Antibody variants against a polymer-forming cytoskeletal protein

The site on this target, a polymer-forming cytoskeletal protein from unclassified Acidobacteriota, is built mostly of strands in which glutamates and arginines lie among small, uncharged residues. An antibody Fv must cover a surface bearing both kinds of charge and compensate for the water it displaces from them.

The target sequence is: MLFRKRTQNPEGPPASVPLPDEDAVVLPPGSGRTVIGTHTRIRGTLTGEGSIVVRGAVEGGIAIGGGLTVTASGTVQAEVEAESVALAGEARGSLRATSRVILSPSGLFEGEMATPILEVHPGSVLKGRTRVAGVPAVRGRGLSH

The starting Fv is: VH: QVQLQESGPGLVKPSETLSLTCTVSGFSIKRATLHWVRQAPGKGLEWLGVIMIGMGTEYNTPFTSRLTISVDTSKNQFSLKLSSVTAADTAVYYCARSRLQALDHWGQGTLVTVSS VL: EIVLTQSPDFQSVTPKEKVTITCRASQSISSKLHWYQQKPDQSPKLLIKHASTLESGIPSRFSGSGSGTDFTLTINSLEAEDAATYYCQQSSRFTATFGQGTKLEIK

Predicted complex (target, then binder):
């Protein structure tokens, strides 16, 4: 049985990322990282060259040059393109990572995935079709070699 | 500004190899998803295949034995080779980029005629 | 293999009318369906992505709906410049296959 240490995040001001319109939101340059807080729901497409941490909810699209982290409280129902993905929450749709995907023990993914490197930790849920480039045998449903 | 431009011979003889190059600009080819699509005169769009940089290629089933898609990131180019062509391969050939699996930018297209 | 079937193949329409084009997938593709407009001698142009999201720069008279197997492109109050061929495209299973097309002409 896996044990998970509970960590407390400091409560910051109630400010959240401004809600995007329905077309697209271009992420701010310079910081390289954007956080979607636990009380924020975004419907639309998030684009940029940096990284995103999703603690809340995103529906639509995520197209970023850096890493996507979906925390245990986070949900993503989207088409995703990123360099890397770390999933501790729930994601549905499609996911294409140019470097790697990590499914943490609390992570759930359902849909289609493509990545050169896939790490699946015990307790995670992976449903659907997965393509892992350059690996003749992979773990998970829907994979072929 | 995202741009794609096809180039290559407009005339190819039957049984030979059709070879096209697409030159891209305005985005990083190293993380791109790039497609070839063709359209025979008076017909619909036919997807040929995709190269997902770092994750390999996928070809439409009828073309798996004849089609090769490759990339040269140093030249910002990706290429199509279609072997053993016949008159049925006469078409306008498009290169396109996808973001989130939608083909959001297309080249102008180049007509390739397969004729003796 | 996923086959997309559009309906109708051809439609002659009057300006200002509402036009509906359908696309049916042979298997569920969730919302992985996109719509394109192609005018004569031009490259296709993305209109709608992921079933219902309007692409930037596309007029609001275009809309899309559906999920699973049944999808609809709607043009509210048709304009003369909307005469074109329309294609649906699915992106399931690492592919990008197209429907056969729907040609719209102006009466």
């Amino acid at each position: 049985m896996l044990f998970r240490k509970r960590t407390q995040n400091p409560e910051g001001p109630p400010a959240s990322v401004p809600l995007p319109d329905e077309d697209a939101v271009v992420l701010p340059p310079g910081s390289g990282r954007t956080v979607i807080g636990t009380h924020t729901r975004i419907r639309g497409t998030l684009t940029g060259e940096g990284s995103i941490v999703v603690r809340g909810a995103v529906e639509g699209g995520i197209a970023i040059g850096g890493g996507l982290t979906v925390t245990a409280s986070g949900t993503v129902q989207a088409e995703v393109e990123a360099e890397s993905v770390a999933l501790a929450g729930e994601a549905r749709g499609s996911l294409r990572a140019t470097s790697r995907v990590i499914l943490s023990p609390s992570g759930l993914f359902e849909g289609e995935m493509a990545t050169p490197i896939l790490e699946v930790h015990p307790g995670s849920v992976l449903k659907g079709r997965t393509r892992v480039a350059g690996v003749p045998a992979v773990r998970g449903r829907g994979l072929s070699h | 500004q995202v741009q794609l431009q096809e180039s290559g011979p407009g005339l190819v003889k039957p049984s030979e190899t059709l070879s096209l190059t697409c030159t891209v600009s305005g985005f990083s080819i190293k993380r791109a998803t790039l497609h070839w699509v063709r359209q025979a005169p008076g017909k619909g769009l036919e997807w040929l295949g995709v190269i997902m940089i770092g994750m390999g290629t996928e070809y439409n089933t009828p073309f798996t034995s004849r089609l090769t898609i490759s990339v040269d990131t140093s030249k910002n180019q990706f290429s199509l080779k279609l072997s053993s062509v016949t008159a049925a391969d006469t078409a306008v050939y498009y290169c396109a980029r996808s973001r989130l699996q939608a083909l959001d930018h297309w080249g102008q297209g180049t007509l390739v005629t397969v004729s003796s | 293999e996923i086959v997309l079937t559009q309906s109708p193949d051809f439609q002659s329409v009057t300006p200002k009318e509402k036009v509906t084009i359908t696309c049916r997938a042979s298997q569920s593709i969730s919302s992985k369906l996109h719509w394109y407009q192609q005018k004569p001698d031009q490259s296709p142009k993305l209109l709608i992505k992921h079933a219902s999201t309007l692409e930037s720069g596309i007029p609001s008279r275009f809309s899309g709906s559906g999920s699973g197997t049944d999808f609809t492109l709607t043009i509210n109050s048709l304009e003369a410049e909307d005469a074109a061929t329309y294609y649906c495209q699915q992106s399931s299973r690492f592919t990008a296959t197209f429907g056969q097309g729907t040609k719209l002409e102006i009466k």

All structures and binding effects here are computed, not measured. Numbering is sequential along each chain; binder residues are marked VH or VL, and unmarked residues belong to the target. Each round alters the template, the best design so far.

Round 1 models VL phenylalanine 94 to tyrosine, which is predicted to impair binding severely. The phenylalanine lies against Glu112, Met113, Ala114 and Arg131, whereas the variant cannot be placed reliably. The added hydroxyl may lack room or a partner there. The template stays.

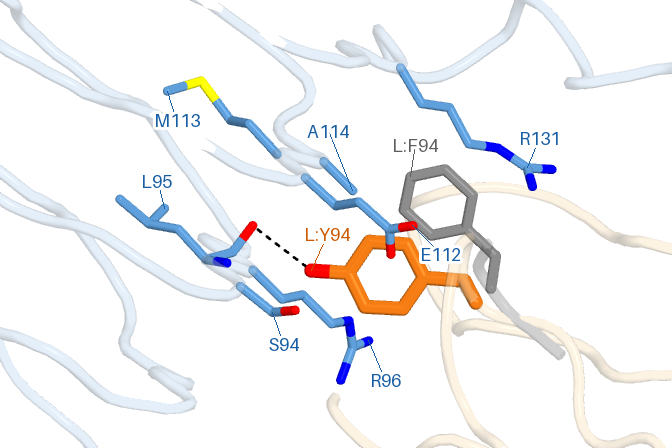
VL phenylalanine 94 to tyrosine, with the old side chain gray, the new one orange and target residues, including Met113 and Ala114, blue. In every panel, a dashed line is a polar contact in that particular model; the text counts only contacts that most of the models share.

Under round 2's VH serine 98 to asparagine and VL lysine 32 to tyrosine, predicted affinity falls sharply. The serine only grazes Glu81, while the lysine forms a salt bridge with Glu112. Losing that bridge is a plausible cause, but no dependable structure emerges and neither replacement is isolated. Both are dropped.

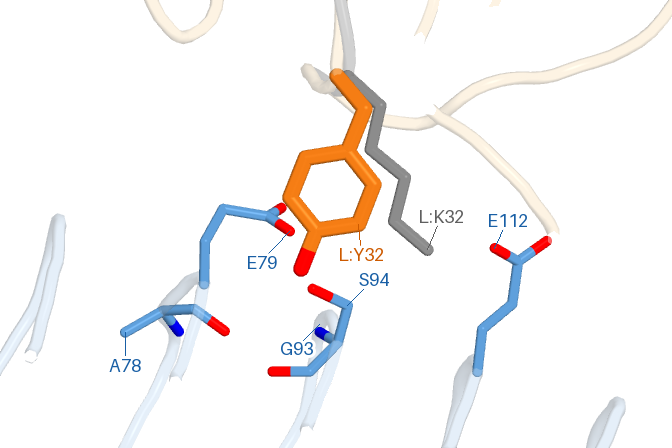
VL lysine 32 to tyrosine near Glu79 and Glu112, with the variant overlaid on the earlier pose.

Carrying VH methionine 55 to leucine in round 3, the binder improves in predicted binding. Leucine gives up Ala97 and Pro116 but keeps Ala114, Thr115 and the backbone hydrogen bond to Arg131, while VH Arg31 gains contact with Thr98. A less flexible hydrophobic side chain may cost less to hold in place. This variant becomes the template.

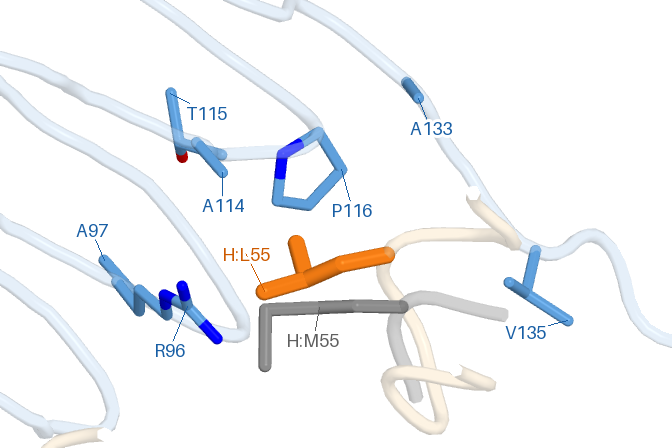
VH methionine 55 to leucine beside Ala114, Thr115 and Pro116.

Round 4 enters VL threonine 95 to leucine, and the computed effect is unfavorable. Neither side chain steadily touches the target, so the harm is probably indirect: the binder shifts, and VL Phe94 loses Arg131 as VH Leu55 reaches Pro116. The template is unchanged.

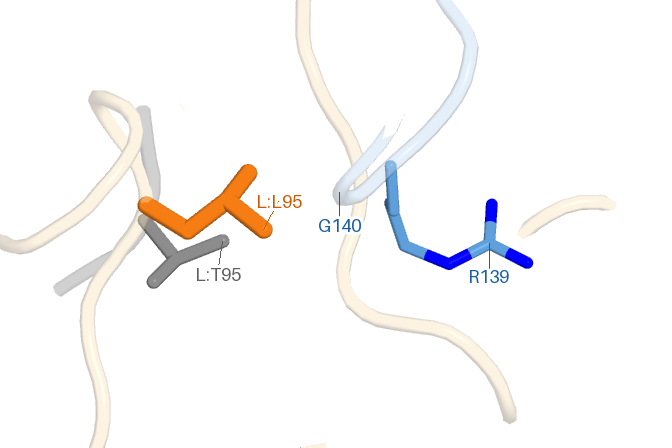
VL threonine 95 to leucine with Arg139 and Gly140, the old binder overlaid on the new pose.

Grafting VH leucine 55 to isoleucine and VL phenylalanine 94 to glutamate onto the template in round 5 greatly loosens its modeled grip. In a shifted pose, isoleucine still meets Ala114 and Thr115 but lacks the backbone bond to Arg131. Glutamate merely brushes Met113, Ala114 and Arg131, which the ring covers in the template. Either loss could matter, and the pair is discarded.

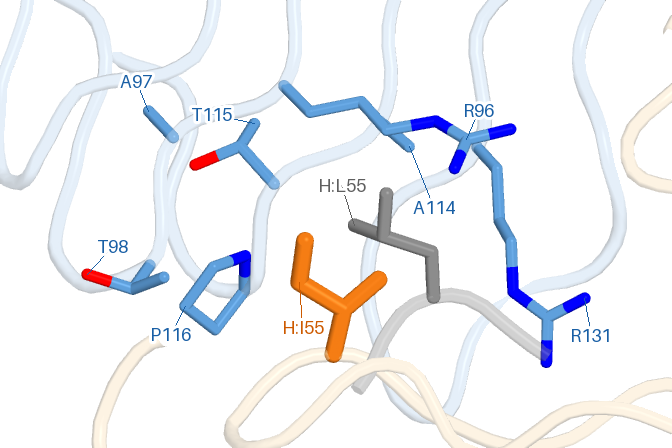
VH leucine 55 to isoleucine among Ala97, Thr98, Ala114 and Thr115.

With VH arginine 31 to alanine and VH glycine 54 to aspartate in round 6, predicted binding worsens greatly. Alanine cannot supply the arginine's salt bridge to Glu83 or hydrogen bond to Thr98, and aspartate adds bulk and charge where glycine skims Ala133, Gly134 and Val135. The variant's placement is uncertain, leaving the cause open. Neither is kept.

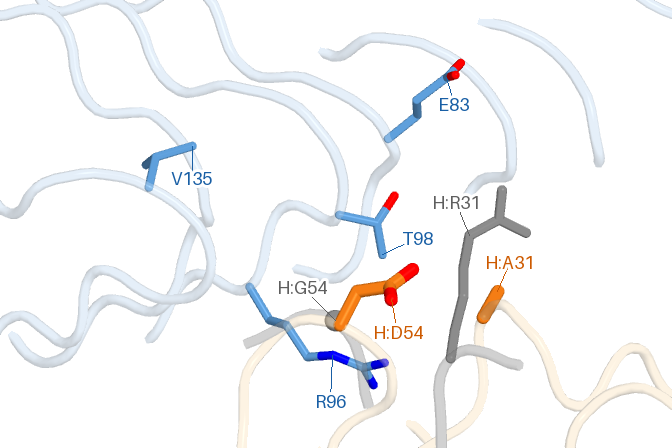
VH arginine 31 to alanine and VH glycine 54 to aspartate, with Glu83, Thr98 and Val135.

Round 7 models VH threonine 33 to aspartate with VH glutamate 58 to aspartate, and the pair is predicted to enhance binding. Where threonine hardly reaches Arg96, VH Asp33 forms a salt bridge, despite the like charge of nearby Glu81. VH Asp58 preserves the bridge to Arg131. The binder resettles, bringing VH Met52 and a backbone bond from VH Ile53 to Arg96, though VH Leu55 loses its backbone bond. Fuller engagement of Arg96 may explain the gain, and both replacements join the template.

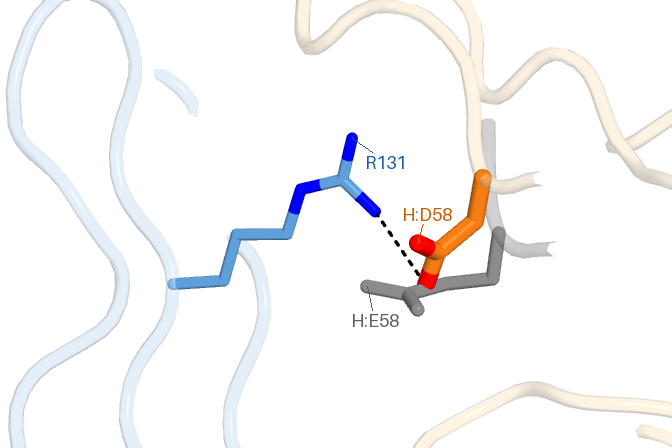
VH glutamate 58 to aspartate beside Arg131.

Under round 8's VL arginine 93 to asparagine and VL threonine 95 to leucine, computed affinity moves upward. Asparagine removes a positive charge beside Arg129, keeps the backbone bond to Glu112 and adds one to Arg131, which the leucine only skims. Since that leucine alone is unfavorable on an earlier template, relief of repulsion is the likelier cause. Both carry forward.

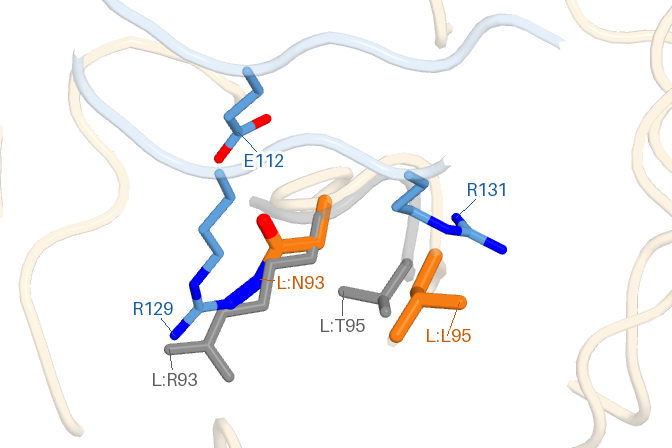
VL arginine 93 to asparagine and VL threonine 95 to leucine, with Glu112, Arg129 and Arg131.

Carrying VH aspartate 58 to leucine in round 9, the binder is predicted to bind less well. Leucine rests against Arg131 and Val135 but cannot form the salt bridge, and the altered pose separates VH Met52 and VH Ile53 from Arg96. Nonpolar contact seems a poor substitute for charge pairing here, and aspartate stays.

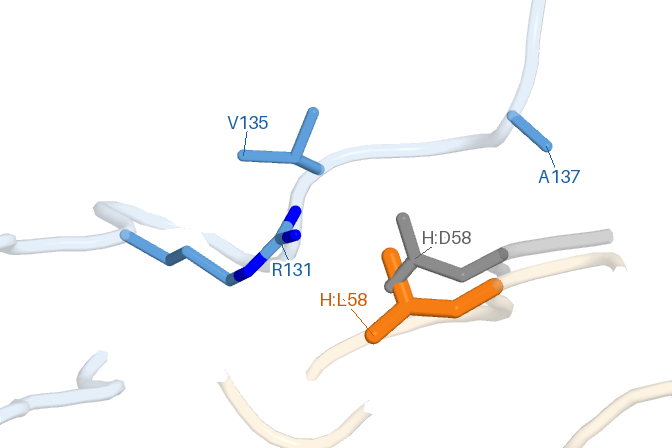
VH aspartate 58 to leucine near Arg131 and Val135.

Round 10 enters VH isoleucine 53 to asparagine and VL lysine 32 to tyrosine, with a strongly unfavorable computed effect. In the template, the isoleucine has a backbone bond to Arg96 and the lysine bridges Glu79 and Glu112. The variant finds no convincing pose and is set aside. The echo of round 2 casts suspicion on the tyrosine without isolating it.

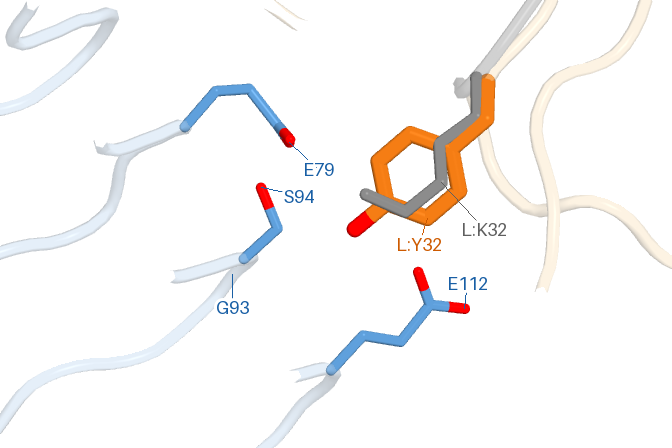
VL lysine 32 to tyrosine near Glu79, Ser94 and Glu112, with the variant superposed on the earlier pose.

Grafting VH methionine 52 to glutamine and VL asparagine 93 to aspartate onto the template in round 11 loosens its predicted grip. Aspartate retains the backbone bonds and gains a salt bridge to Arg129, but glutamine gives up methionine's close contact with Arg96, and VH Asp33 moves near Glu81. These costs may outweigh the new bridge. The template stands.

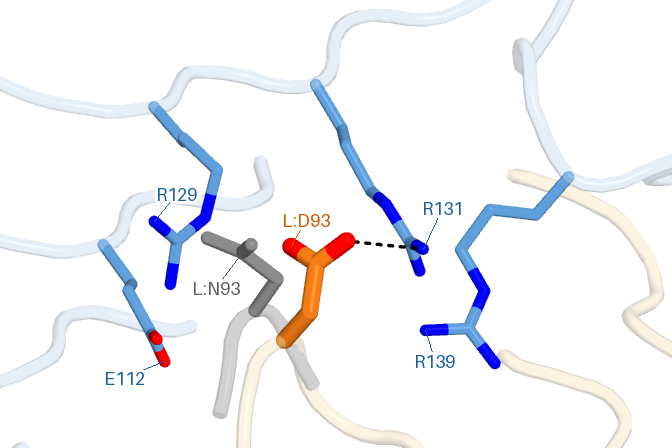
VL asparagine 93 to aspartate with Glu112, Arg129 and Arg131.

With VH leucine 100 to glycine in round 12, modeled binding worsens sharply. Leucine lies across Ala63, Glu79, Val80 and Glu81 and makes a backbone bond to Glu81. Glycine holds no lasting contact, suggesting that the side chain both covers this patch and steadies its own loop. Leucine remains.

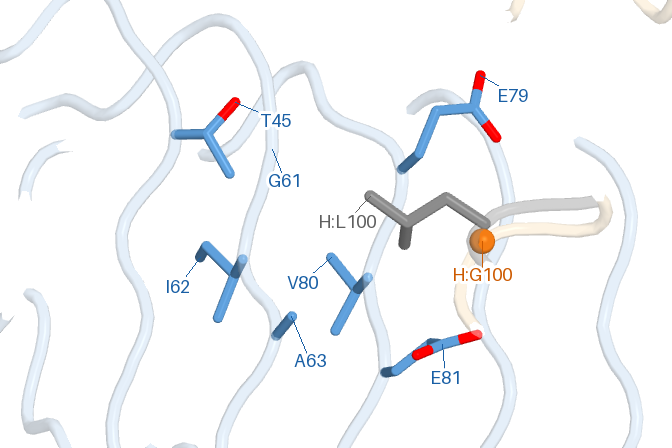
VH leucine 100 to glycine over Ala63, Glu79, Val80 and Glu81.

Round 13 models VH leucine 55 to phenylalanine with VH aspartate 58 to lysine, and the pair is expected to impair binding severely. The ring retains contact with Ala114, Thr115 and Ala133, while lysine turns attraction to Arg131 into repulsion. Charge reversal is a likely cause, consistent with round 9, though the ring's bulk may contribute. Both are dropped.

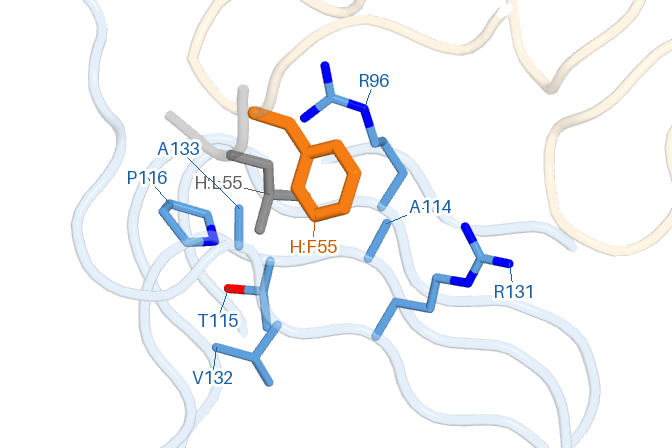
VH leucine 55 to phenylalanine among Ala114, Thr115, Arg131 and Ala133.

Under round 14's VH isoleucine 51 to asparagine, predicted affinity rises. Neither residue has a stable contact with the target. The pose adjusts and VL Asn93 settles against Arg131, but the contacts do not clearly explain the gain. The replacement enters the template.

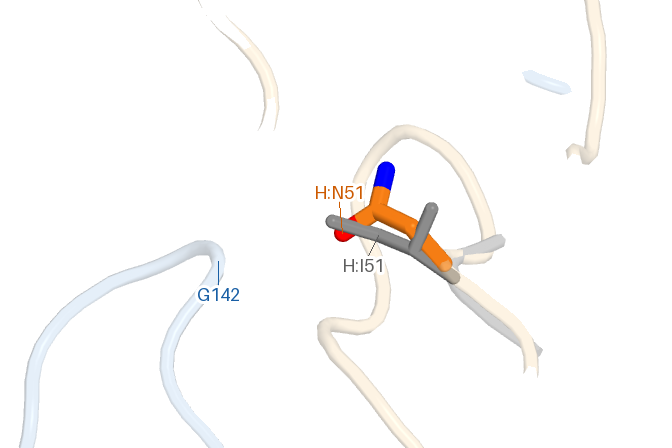
VH isoleucine 51 to asparagine, shown with Gly142.

Carrying VH tyrosine 59 to leucine and VL phenylalanine 94 to glutamine in round 15, the binder is greatly impaired in predicted binding. VH position 59 has no steady contact either way. Of the ring's partners, Ser94, Glu112, Met113 and Ala114, glutamine keeps only the last. That loss is the likelier cause, though an indirect effect of VH Leu59 is possible. Neither is adopted.

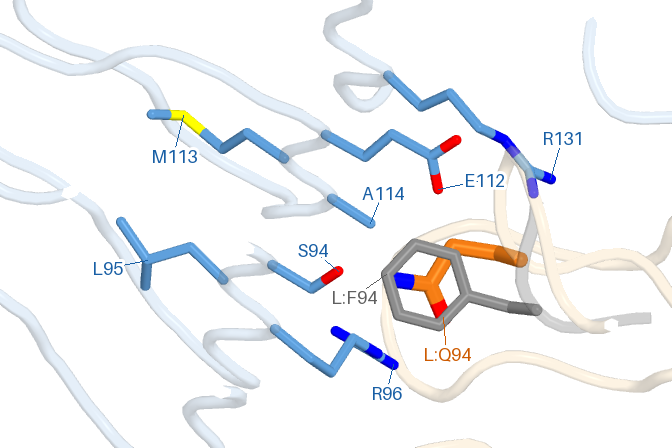
VL phenylalanine 94 to glutamine beside the target's Ser94, Glu112, Met113 and Ala114.

Round 16 enters VH aspartate 33 to phenylalanine and VH leucine 55 to isoleucine, and the modeled effect is unfavorable. Phenylalanine trades the Arg96 salt bridge for packing against Glu81, Arg96 and Thr98. Isoleucine leaves Thr115, Val132 and Ala133 for Arg96 and Ala97, and backbone bonds to Arg96 and Arg131 disappear elsewhere. The new packing apparently fails to repay these losses, and the template stays.

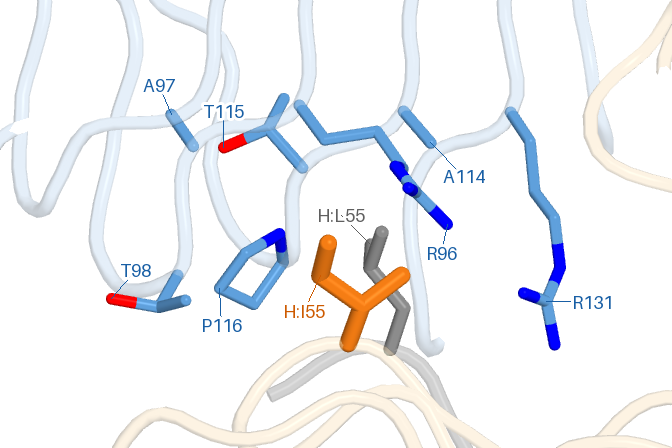
VH leucine 55 to isoleucine near Arg96, Ala97 and Ala114, the old binder overlaid on the new pose.

Grafting VH leucine 100 to lysine onto the template in round 17 greatly loosens its computed grip. Although Glu79 and Glu81 border the leucine, lysine yields no trustworthy pose. Together with round 12, this suggests that the patch needs nonpolar bulk despite its acidic neighbors. Leucine is retained.

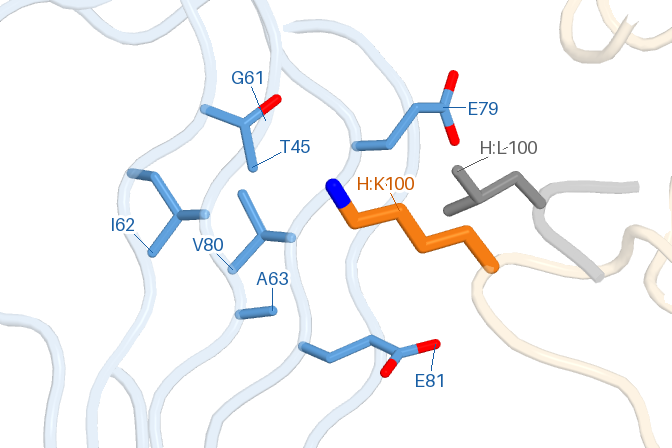
VH leucine 100 to lysine with Ala63, Glu79, Val80 and Glu81.

The best design overall is the round 14 variant: VH: QVQLQESGPGLVKPSETLSLTCTVSGFSIKRADLHWVRQAPGKGLEWLGVNMIGLGTDYNTPFTSRLTISVDTSKNQFSLKLSSVTAADTAVYYCARSRLQALDHWGQGTLVTVSS VL: EIVLTQSPDFQSVTPKEKVTITCRASQSISSKLHWYQQKPDQSPKLLIKHASTLESGIPSRFSGSGSGTDFTLTINSLEAEDAATYYCQQSSNFLATFGQGTKLEIK

It carries VH Asp33, VH Asn51, VH Leu55, VH Asp58, VL Asn93 and VL Leu95. Its interface is modeled with confidence, and it is predicted to bind far better than the start.

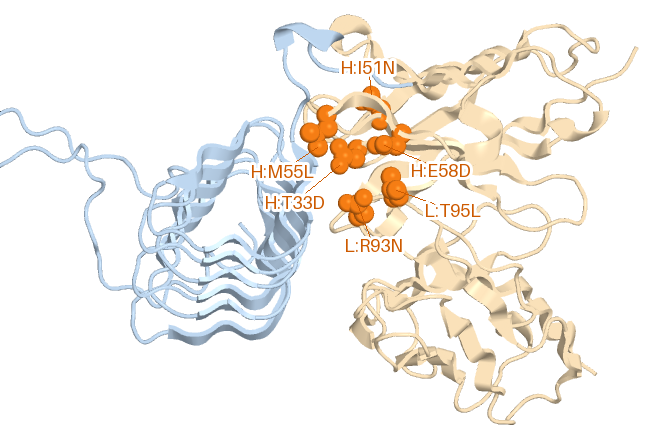
The final complex, with the target pale blue, the binder pale orange and side chains that differ from the start as orange spheres.

The predictions favor three nonpolar anchors: VH Leu100 over Ala63 and Val80, VL Phe94 against Met113 and Ala114, and VH Leu55 on Ala114 and Thr115. Around them they favor complementary charge, most clearly an acid at VH 58 facing Arg131. On the evidence of paired replacements only, they also favor VH Asp33 and VH Met52 at Arg96, VL Lys32 between Glu79 and Glu112, neutral VL Asn93 beside Arg129, and VH Arg31, which pairs with Glu49 in the final complex. VH Asn51 appears to help indirectly. They argue against positive charge facing Arg129 or Arg131, trading salt bridges for bulk, adding polarity at VL 94, and removing or charging the side chain at VH 100.